The binder covers a patch of short helix and loops on the bacterial energy transducer TonB, where aromatic and aliphatic side chains lie among glutamines and arginines. All structures and binding effects here are computed, and only experiments could confirm them.

Target sequence: MPANHTEQFTPASAGAAYLQNPPPDYPPEARRNGEEGSVVLRVEVNAQGRPENVGFRQRSGYRRLDEAARQAVLRWRFIPAQRNGQPVADTADVTLTFRLTTGAAQ

Starting binder, a 66-residue minibinder: PRWKARLKRWVAAMRKKGKKVSEAEIAKNAAHFSDAQLDSISDELLDRLFRGIWKMLESGESPNYQ

In silico complex, binder last:
């Protein structure tokens, strides 16, 4: 006889465009110097969907890109994680990629 | 679901401000999230989501960017 089970846990989500979470601005000096890369941020998201802390899980190799990514995500909103229908604090990883080929059409 | 009741109130408030708002179109796009997810978040976050969807619909952008 199946007991219970599935504990309902849904991880935190950045919700894309619907939550009005814009990507970081490309830092002008980074663009001038051809700096590119990906940043993986570890975001502590509270039960209200706000970022309480933004750390680095993986840096891009360029401090300007890392900090631009972090500053952008501090202003984001998330759908918080759920446990059994209740919003709970949790962490979410967010990857931001800086590439010049799409944004450098000048 | 609770989020749909909140949507009705949010739409009424927008219409009092003179905005053209389609409740049905916003609900259709919000349903990318489950009822459980949407019922679990604050009214503030729901309002932000509804406004984000409404802005995309007003601009004529595709609601689905995936």
């Amino acid at each position: 006889m199946p007991a219970n089970h599935t504990e309902q846990f849904t991880p935190a989500s950045a919700g894309a465009a619907y939550l009005q979470n814009p990507p970081p601005d490309y830092p002008p000096e980074a663009r001038r110097n051809g700096e590119e890369g990906s940043v993986v941020l570890r975001v502590e998201v509270n039960a209200q969907g706000r970022p309480e802390n933004v750390g680095f899980r993986q840096r891009s190799g360029y401090r300007r890109l890392d900090e631009a990514a972090r500053q952008a995500v501090l202003r984001w909103r998330f759908i918080p994680a759920q446990r059994n229908g209740q919003p709970v604090a949790d962490t979410a990883d967010v990857t931001l990629t800086f590439r010049l080929t799409t944004g450098a059409a000048q | 679901p609770r989020w749909k009741a909140r949507l009705k109130r949010w739409v009424a408030a927008m219409r009092k401000k003179g905005k053209k708002v389609s409740e049905a179109e916003i609900a259709k796009n919000a349903a990318h999230f489950s009822d459980a997810q949407l019922d679990s978040i604050s009214d503030e976050l729901l309002d932000r989501l509804f406004r984000g969807i409404w802005k995309m619909l007003e601009s004529g952008e595709s609601p689905n960017y995936q």

Every mutation is in the binder, and target residues are marked as TonB's. Each mutant is built on and compared with the working design, the best so far.

## Mutant 1

Q: Binder Gln37 rests against TonB's Thr10 and Gln82, and Met56 against its Tyr18. Are Gln37→Glu and Met56→Gln predicted to make binding less effective?

A: Yes, far less, with no reliable placement on the target. Added charge or a more polar neighbour for the tyrosine ring could be responsible.

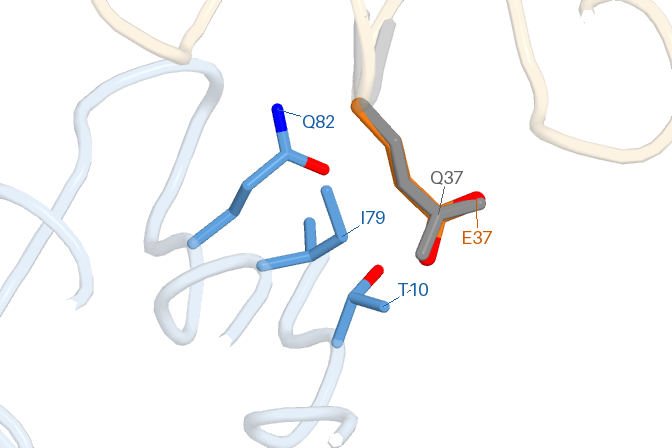
Gln37→Glu, overlaid on the earlier pose near TonB's Thr10, Ile79 and Gln82, with the old side chain gray, the new orange and target residues blue. Throughout, dashed lines are the polar contacts of just the one model drawn; only those that persist from model to model count as bonds in the text.

## Mutant 2

Q: Loop residue Ile41 lies against TonB's Pro80. Is modelled complex formation favoured or disfavoured by Ile41→Tyr?

A: Disfavoured, and the binding position becomes uncertain. The larger ring may fit poorly in these surroundings.

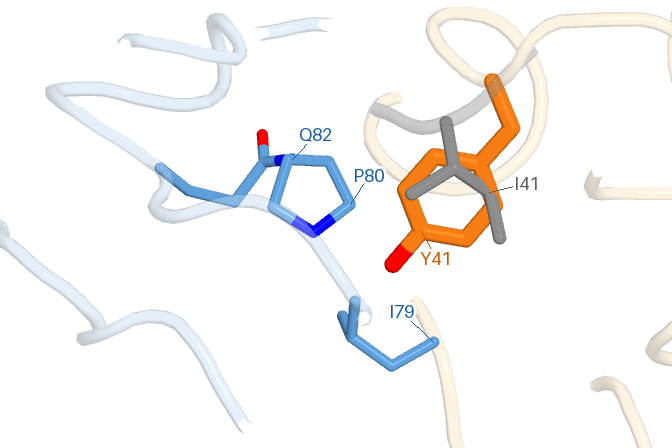
Ile41→Tyr beside TonB's Ile79, Pro80 and Gln82.

## Mutant 3

Q: Ile41 meets TonB's Pro80, Glu44 pairs with its Arg50, and Leu49 touches its Tyr18 and Leu19. Should Ile41→Leu, Glu44→Gly and Leu49→Trp count as a predicted gain of binding?

A: No, a large loss, without a dependable pose. Glycine removes the salt bridge and may loosen the helix, while tryptophan may crowd the interface.

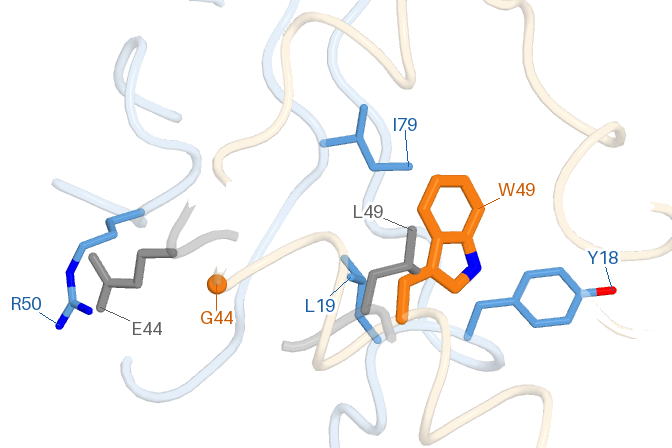
Leu49→Trp and Glu44→Gly near TonB's Tyr18, Leu19, Arg50 and Ile79.

## Mutant 4

Q: Lys55 only grazes TonB's Gln20. Is Lys55→Tyr expected to make the binder less effective?

A: No, it is about equally effective. Tyrosine also just brushes Gln20, so probably little changes. The working design keeps lysine.

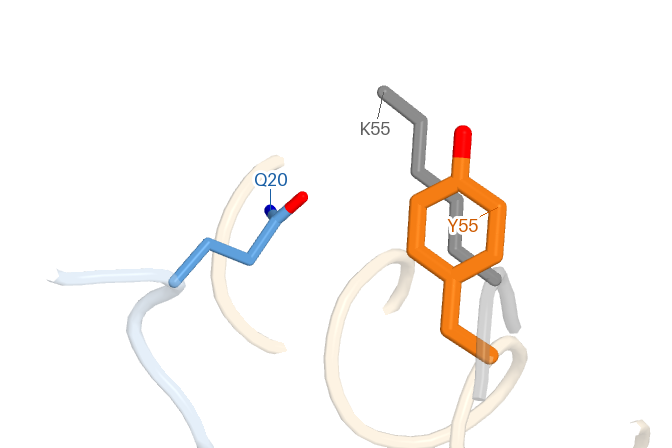
Lys55→Tyr beside TonB's Gln20.

## Mutant 5

Q: Arg48 hydrogen-bonds to TonB's backbone at Leu19 and Gln20 and lies against its Arg77. Leu49 touches TonB's Tyr18 and Leu19, and Lys55 skims its Gln20. Do Arg48→Phe, Leu49→Phe and Lys55→Trp favour the modelled complex?

A: They strongly disfavour it, leaving no trustworthy pose. Phenylalanine cannot supply arginine's side-chain hydrogen bonds, and the added rings may be hard to accommodate.

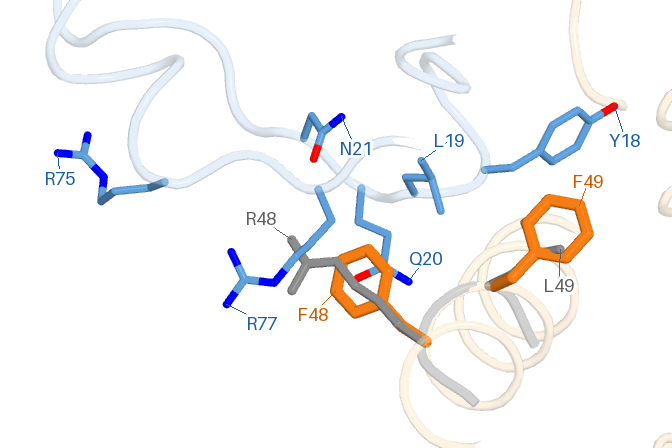
Arg48→Phe and Leu49→Phe near TonB's Tyr18, Leu19, Gln20 and Arg77.

## Mutant 6

Q: Phe33 contacts TonB's Ile79, and Gln37 its Thr10 and Gln82. Are Phe33→Met and Gln37→Asn predicted to gain binding?

A: No, they lose heavily, and the binder cannot be placed with confidence. Either the missing ring or the shorter amide could matter.

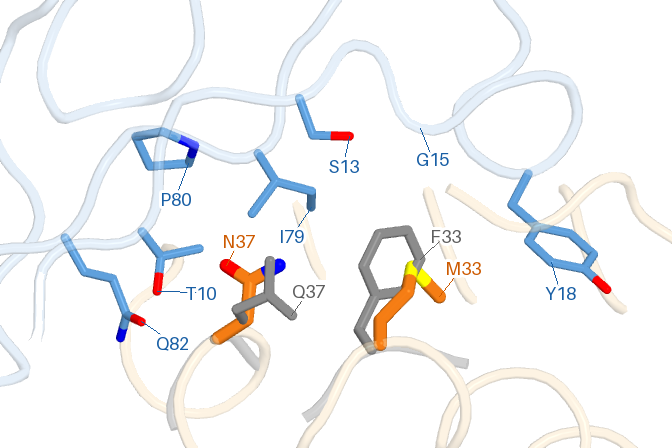
Phe33→Met and Gln37→Asn, overlaid on the earlier pose near TonB's Thr10, Ile79 and Gln82.

## Mutant 7

Q: Met56 touches TonB's Tyr18, while Ser62 has no lasting target contact. Do Met56→Leu and Ser62→Leu make computed binding less effective?

A: No, more effective. Leu56 reaches TonB's Ala17 as well as Tyr18, and Leu62 also meets Tyr18. Extra nonpolar cover for that ring probably helps, though neither mutation is tested alone. Both enter the working design.

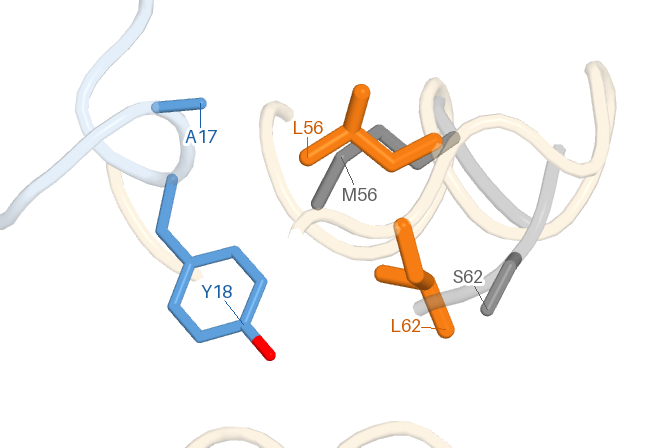
Met56→Leu and Ser62→Leu beside TonB's Ala17 and Tyr18.

## Mutant 8

Q: Arg51 brushes TonB's Gln20, and Ile53 leans on its Tyr18. Is predicted complex formation favoured or disfavoured by Arg51→Gln and Ile53→Glu?

A: Strongly disfavoured, with no credible pose. A carboxylate in a hydrophobic contact is the likelier cause, since burying charge is costly.

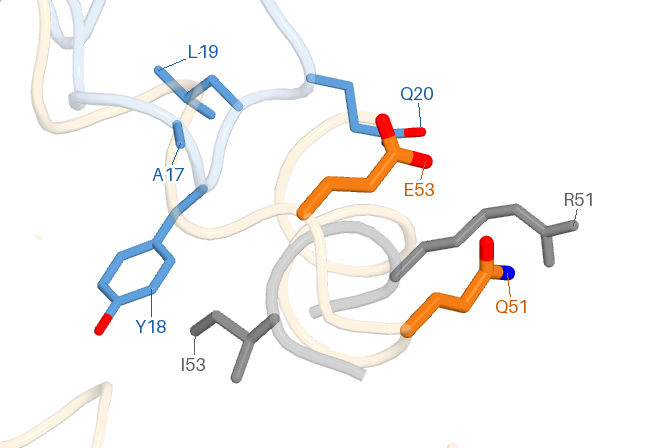
Ile53→Glu and Arg51→Gln, overlaid on the earlier pose near TonB's Tyr18 and Gln20.

## Mutant 9

Q: Arg48 bonds to TonB's backbone at Leu19 and Gln20, close to the target's positively charged Arg77. Should Arg48→His be considered a predicted gain of binding?

A: Yes, it gains. Histidine keeps the bond to Leu19's backbone, bonds with Gln20 and fits against Leu19, Gln20 and Arg77. Binder Glu44 now forms a salt bridge with Arg77. A compact, mostly neutral ring plausibly relieves repulsion while preserving hydrogen bonding. His48 is carried forward.

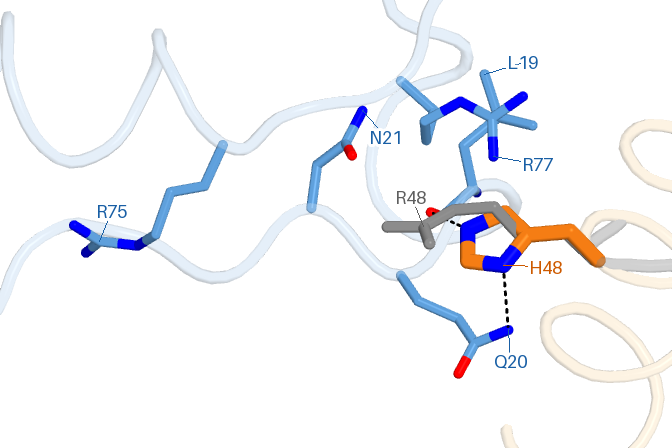
Arg48→His among TonB's Leu19, Gln20 and Arg77.

## Mutant 10

Q: Ala31 has no stable target contact, Ile41 touches TonB's Pro80, and Glu44 pairs with its Arg77. Are Ala31→Lys, Ile41→Tyr and Glu44→Asp expected to weaken binding?

A: No, they strengthen it, and all are kept. Asp44 bridges TonB's Arg50 and Arg77, Tyr41 and binder Leu45 lie against its Pro80, and Lys31 makes no steady contact. Binder Ala36 loses a backbone bond to TonB's Gln82, and Gln37 leaves its Thr10 and Ile79.

The wider charge pairing may explain the gain, but no mutation is isolated here. Tyr41 alone hurt the starting design, so its value seems to depend on context.

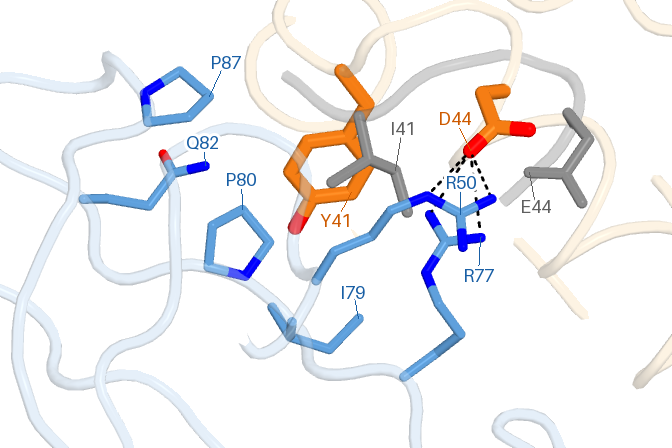
Ile41→Tyr and Glu44→Asp near TonB's Arg50, Arg77 and Pro80.

## Mutant 11

Q: Phe33 touches TonB's Tyr18 and Ile79, Ser40 meets its Pro87, and Arg51 grazes its Gln20. Do Phe33→Leu, Ser40→Glu and Arg51→Phe favour or disfavour the modelled complex?

A: They strongly disfavour it. Glu40 reaches TonB's Gln86 and Pro87, and Phe51 settles against its Gln20. However, Leu33 loses Ile79 and scarcely reaches Tyr18, and binder Lys55 loses a hydrogen bond it had to Gln20. These losses may outweigh the additions.

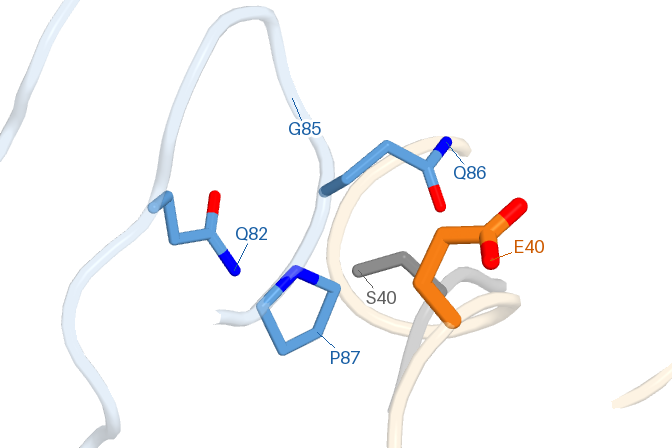
Ser40→Glu beside TonB's Gln86 and Pro87.

## Mutant 12

Q: Tyr41 rests against TonB's Pro80. Is Tyr41→Leu a gain-of-binding mutation in the predictions?

A: No, it loses binding. Leu41 touches TonB's Ile79 and Pro80, and binder Leu49 gains its Leu19, but binder Leu45 leaves Pro80. In this setting, a flat ring may suit the proline better.

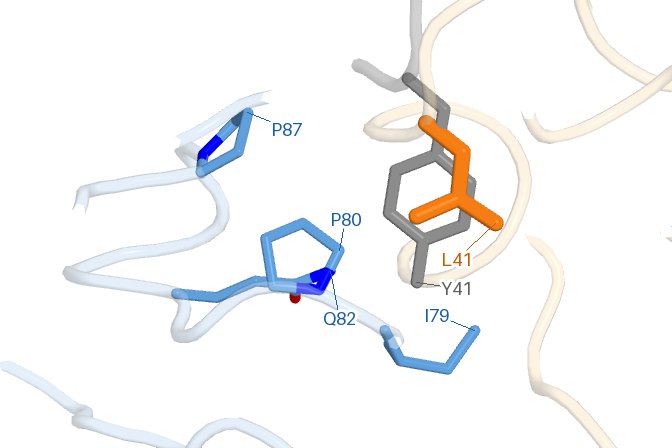
Tyr41→Leu beside TonB's Ile79 and Pro80.

## Mutant 13

Q: Phe33 spans TonB's Tyr18 and Ile79, Ser40 touches its Pro87, and Leu45 its Pro80. Do Phe33→Leu, Ser40→Val and Leu45→Phe make predicted binding less effective?

A: Yes, far less. Val40 retains Pro87, and Phe45 reaches TonB's Leu19, Ile79 and Pro80. Yet Leu33 again keeps only a glancing touch on Tyr18, and binder Lys55 meets TonB's Gln20 without a hydrogen bond. Bulk elsewhere apparently cannot make up for these losses.

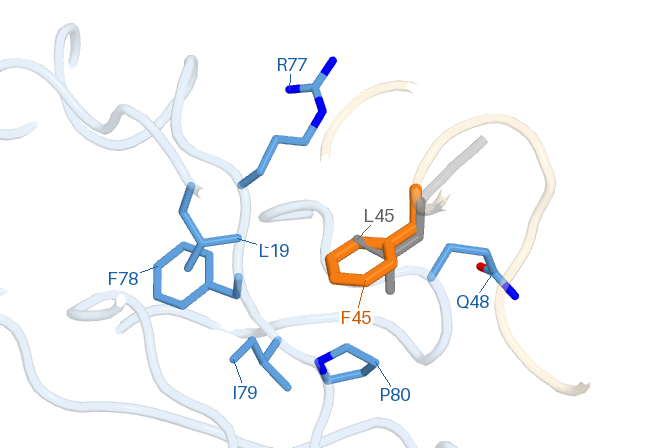
Leu45→Phe near TonB's Leu19, Ile79 and Pro80.

## Mutant 14

Q: Phe33 contacts TonB's Tyr18 and Ile79, while His48 bonds to its Leu19 backbone and nestles against Leu19 and Arg77. Is computed complex formation favoured by Phe33→Leu and His48→Ser?

A: No, it is strongly disfavoured, and no convincing pose emerges. Shrinking both side chains probably leaves gaps.

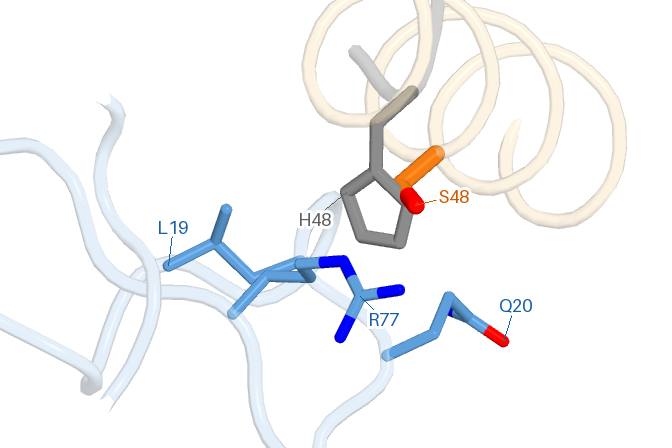
His48→Ser near TonB's Leu19, Gln20 and Arg77.

## Mutant 15

Q: His48 touches TonB's Leu19 and Arg77 and bonds to the Leu19 backbone. Should His48→Gln be expected to gain binding?

A: No, it loses greatly. Glutamine keeps the bond and the Arg77 contact, and binder Leu45 also reaches Arg77. But the packing against Leu19 disappears, as does binder Lys55's bond to TonB's Gln20. Histidine's shape seems to matter alongside its hydrogen bonding.

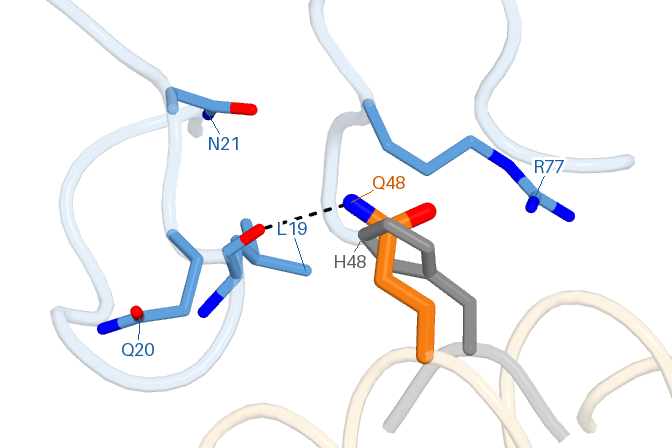
His48→Gln among TonB's Leu19, Gln20 and Arg77.

## Mutant 16

Q: Ser40 sits against TonB's Pro87. Does Ser40→Asp leave the binder less effective in the model?

A: Yes, less effective. Asp40 keeps Pro87 and hydrogen-bonds to TonB's Gln86, and binder Gln37 bonds to its Gln82, but binder Ile53 loses TonB's Tyr18. Exposed hydrogen bonds, which compete with water, may not repay lost hydrophobic contact.

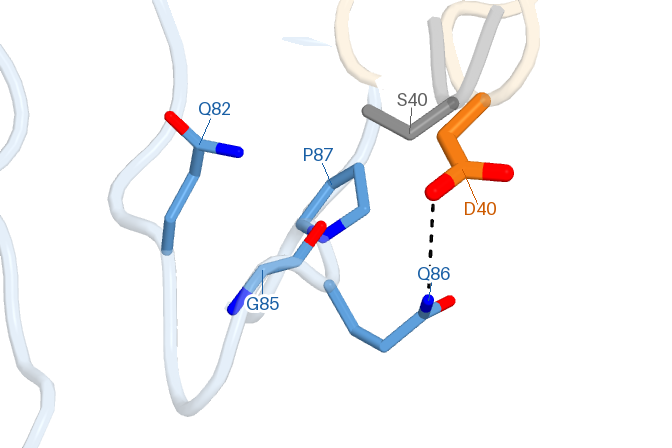
Ser40→Asp beside TonB's Gln82, Gln86 and Pro87.

## Mutant 17

Q: Tyr41 meets TonB's Pro80, Leu49 touches its Tyr18 and Ile79, and Gly52 skims its Tyr18 and Gln20. Do Tyr41→Phe, Leu49→Phe and Gly52→Asp favour the predicted complex?

A: They strongly disfavour it, and placement is unreliable. Extra bulk at 49 or a charged side chain at 52 could obstruct close approach.

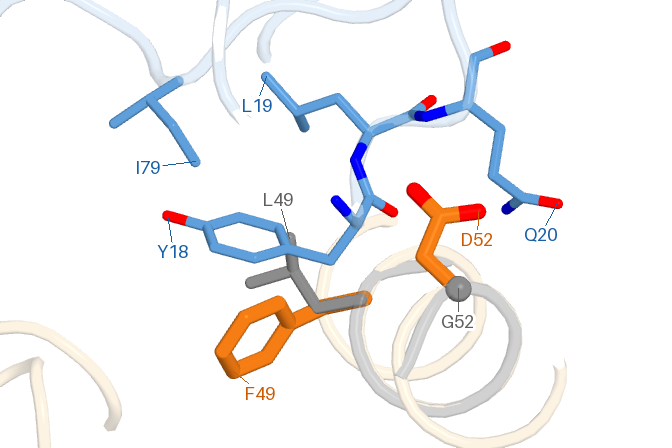
Leu49→Phe and Gly52→Asp, overlaid on the earlier pose near TonB's Tyr18, Gln20 and Ile79.

## Mutant 18

Q: Phe33 lies against TonB's Tyr18 and Ile79, while Asn64 has no persistent target contact. Do Phe33→Trp and Asn64→Gln amount to a predicted gain of binding?

A: No, a large loss. Trp33 keeps Tyr18 but loses Ile79, Gln64 makes no steady contact, and binder Lys55 loses its bond to TonB's Gln20. A poor fit for the larger ring is the likelier explanation.

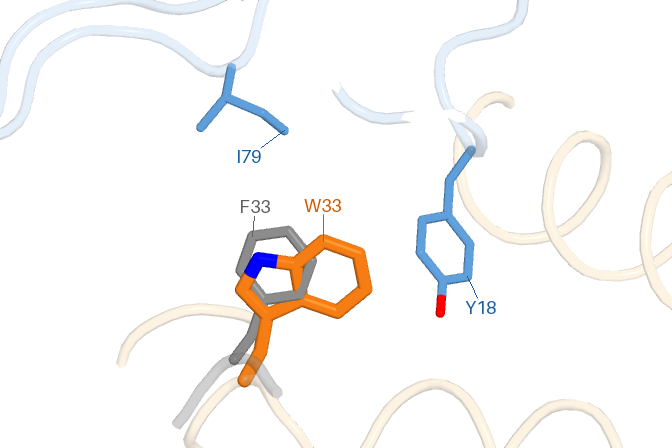
Phe33→Trp beside TonB's Tyr18 and Ile79.

## What TonB wants from a binder

The best design overall is mutant 10, carrying Ala31→Lys, Ile41→Tyr, Glu44→Asp, Arg48→His, Met56→Leu and Ser62→Leu. It is predicted to bind far better than the start, with a confidently modelled interface.

Final sequence: PRWKARLKRWVAAMRKKGKKVSEAEIAKNAKHFSDAQLDSYSDDLLDHLFRGIWKLLESGELPNYQ

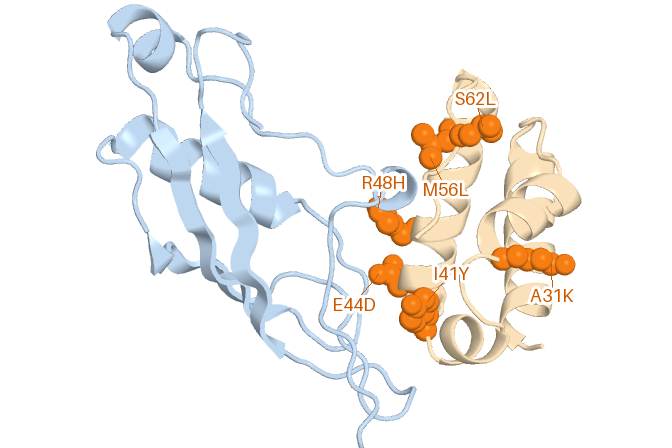
The final complex, with TonB pale blue, the binder pale orange and side chains that differ from the start as orange spheres.

The predictions favour hydrophobic cover for TonB's Tyr18, supplied by binder Phe33, Leu49, Ile53 and Leu56, with Phe33 and Leu49 also reaching its Ile79. Binder Tyr41 and Leu45 cover the target's Pro80, and the small Ser40 meets its Pro87. Leu62 is retained, but its contact does not persist in the final model.

Among polar contacts, they favour a short acid at binder position 44 for TonB's Arg50 and Arg77, and histidine at 48 to bond to its Leu19 backbone while fitting against Leu19 and Arg77. Binder Lys55 bonds to the target's Gln20, although tyrosine served about equally well before position 48 changed.

They discourage arginine or glutamine in place of binder His48, leucine in place of Tyr41, and aspartate at 40. Replacing Phe33, enlarging Leu49 and putting acids at 52 or 53 also look unfavourable, though these were tested only alongside other mutations.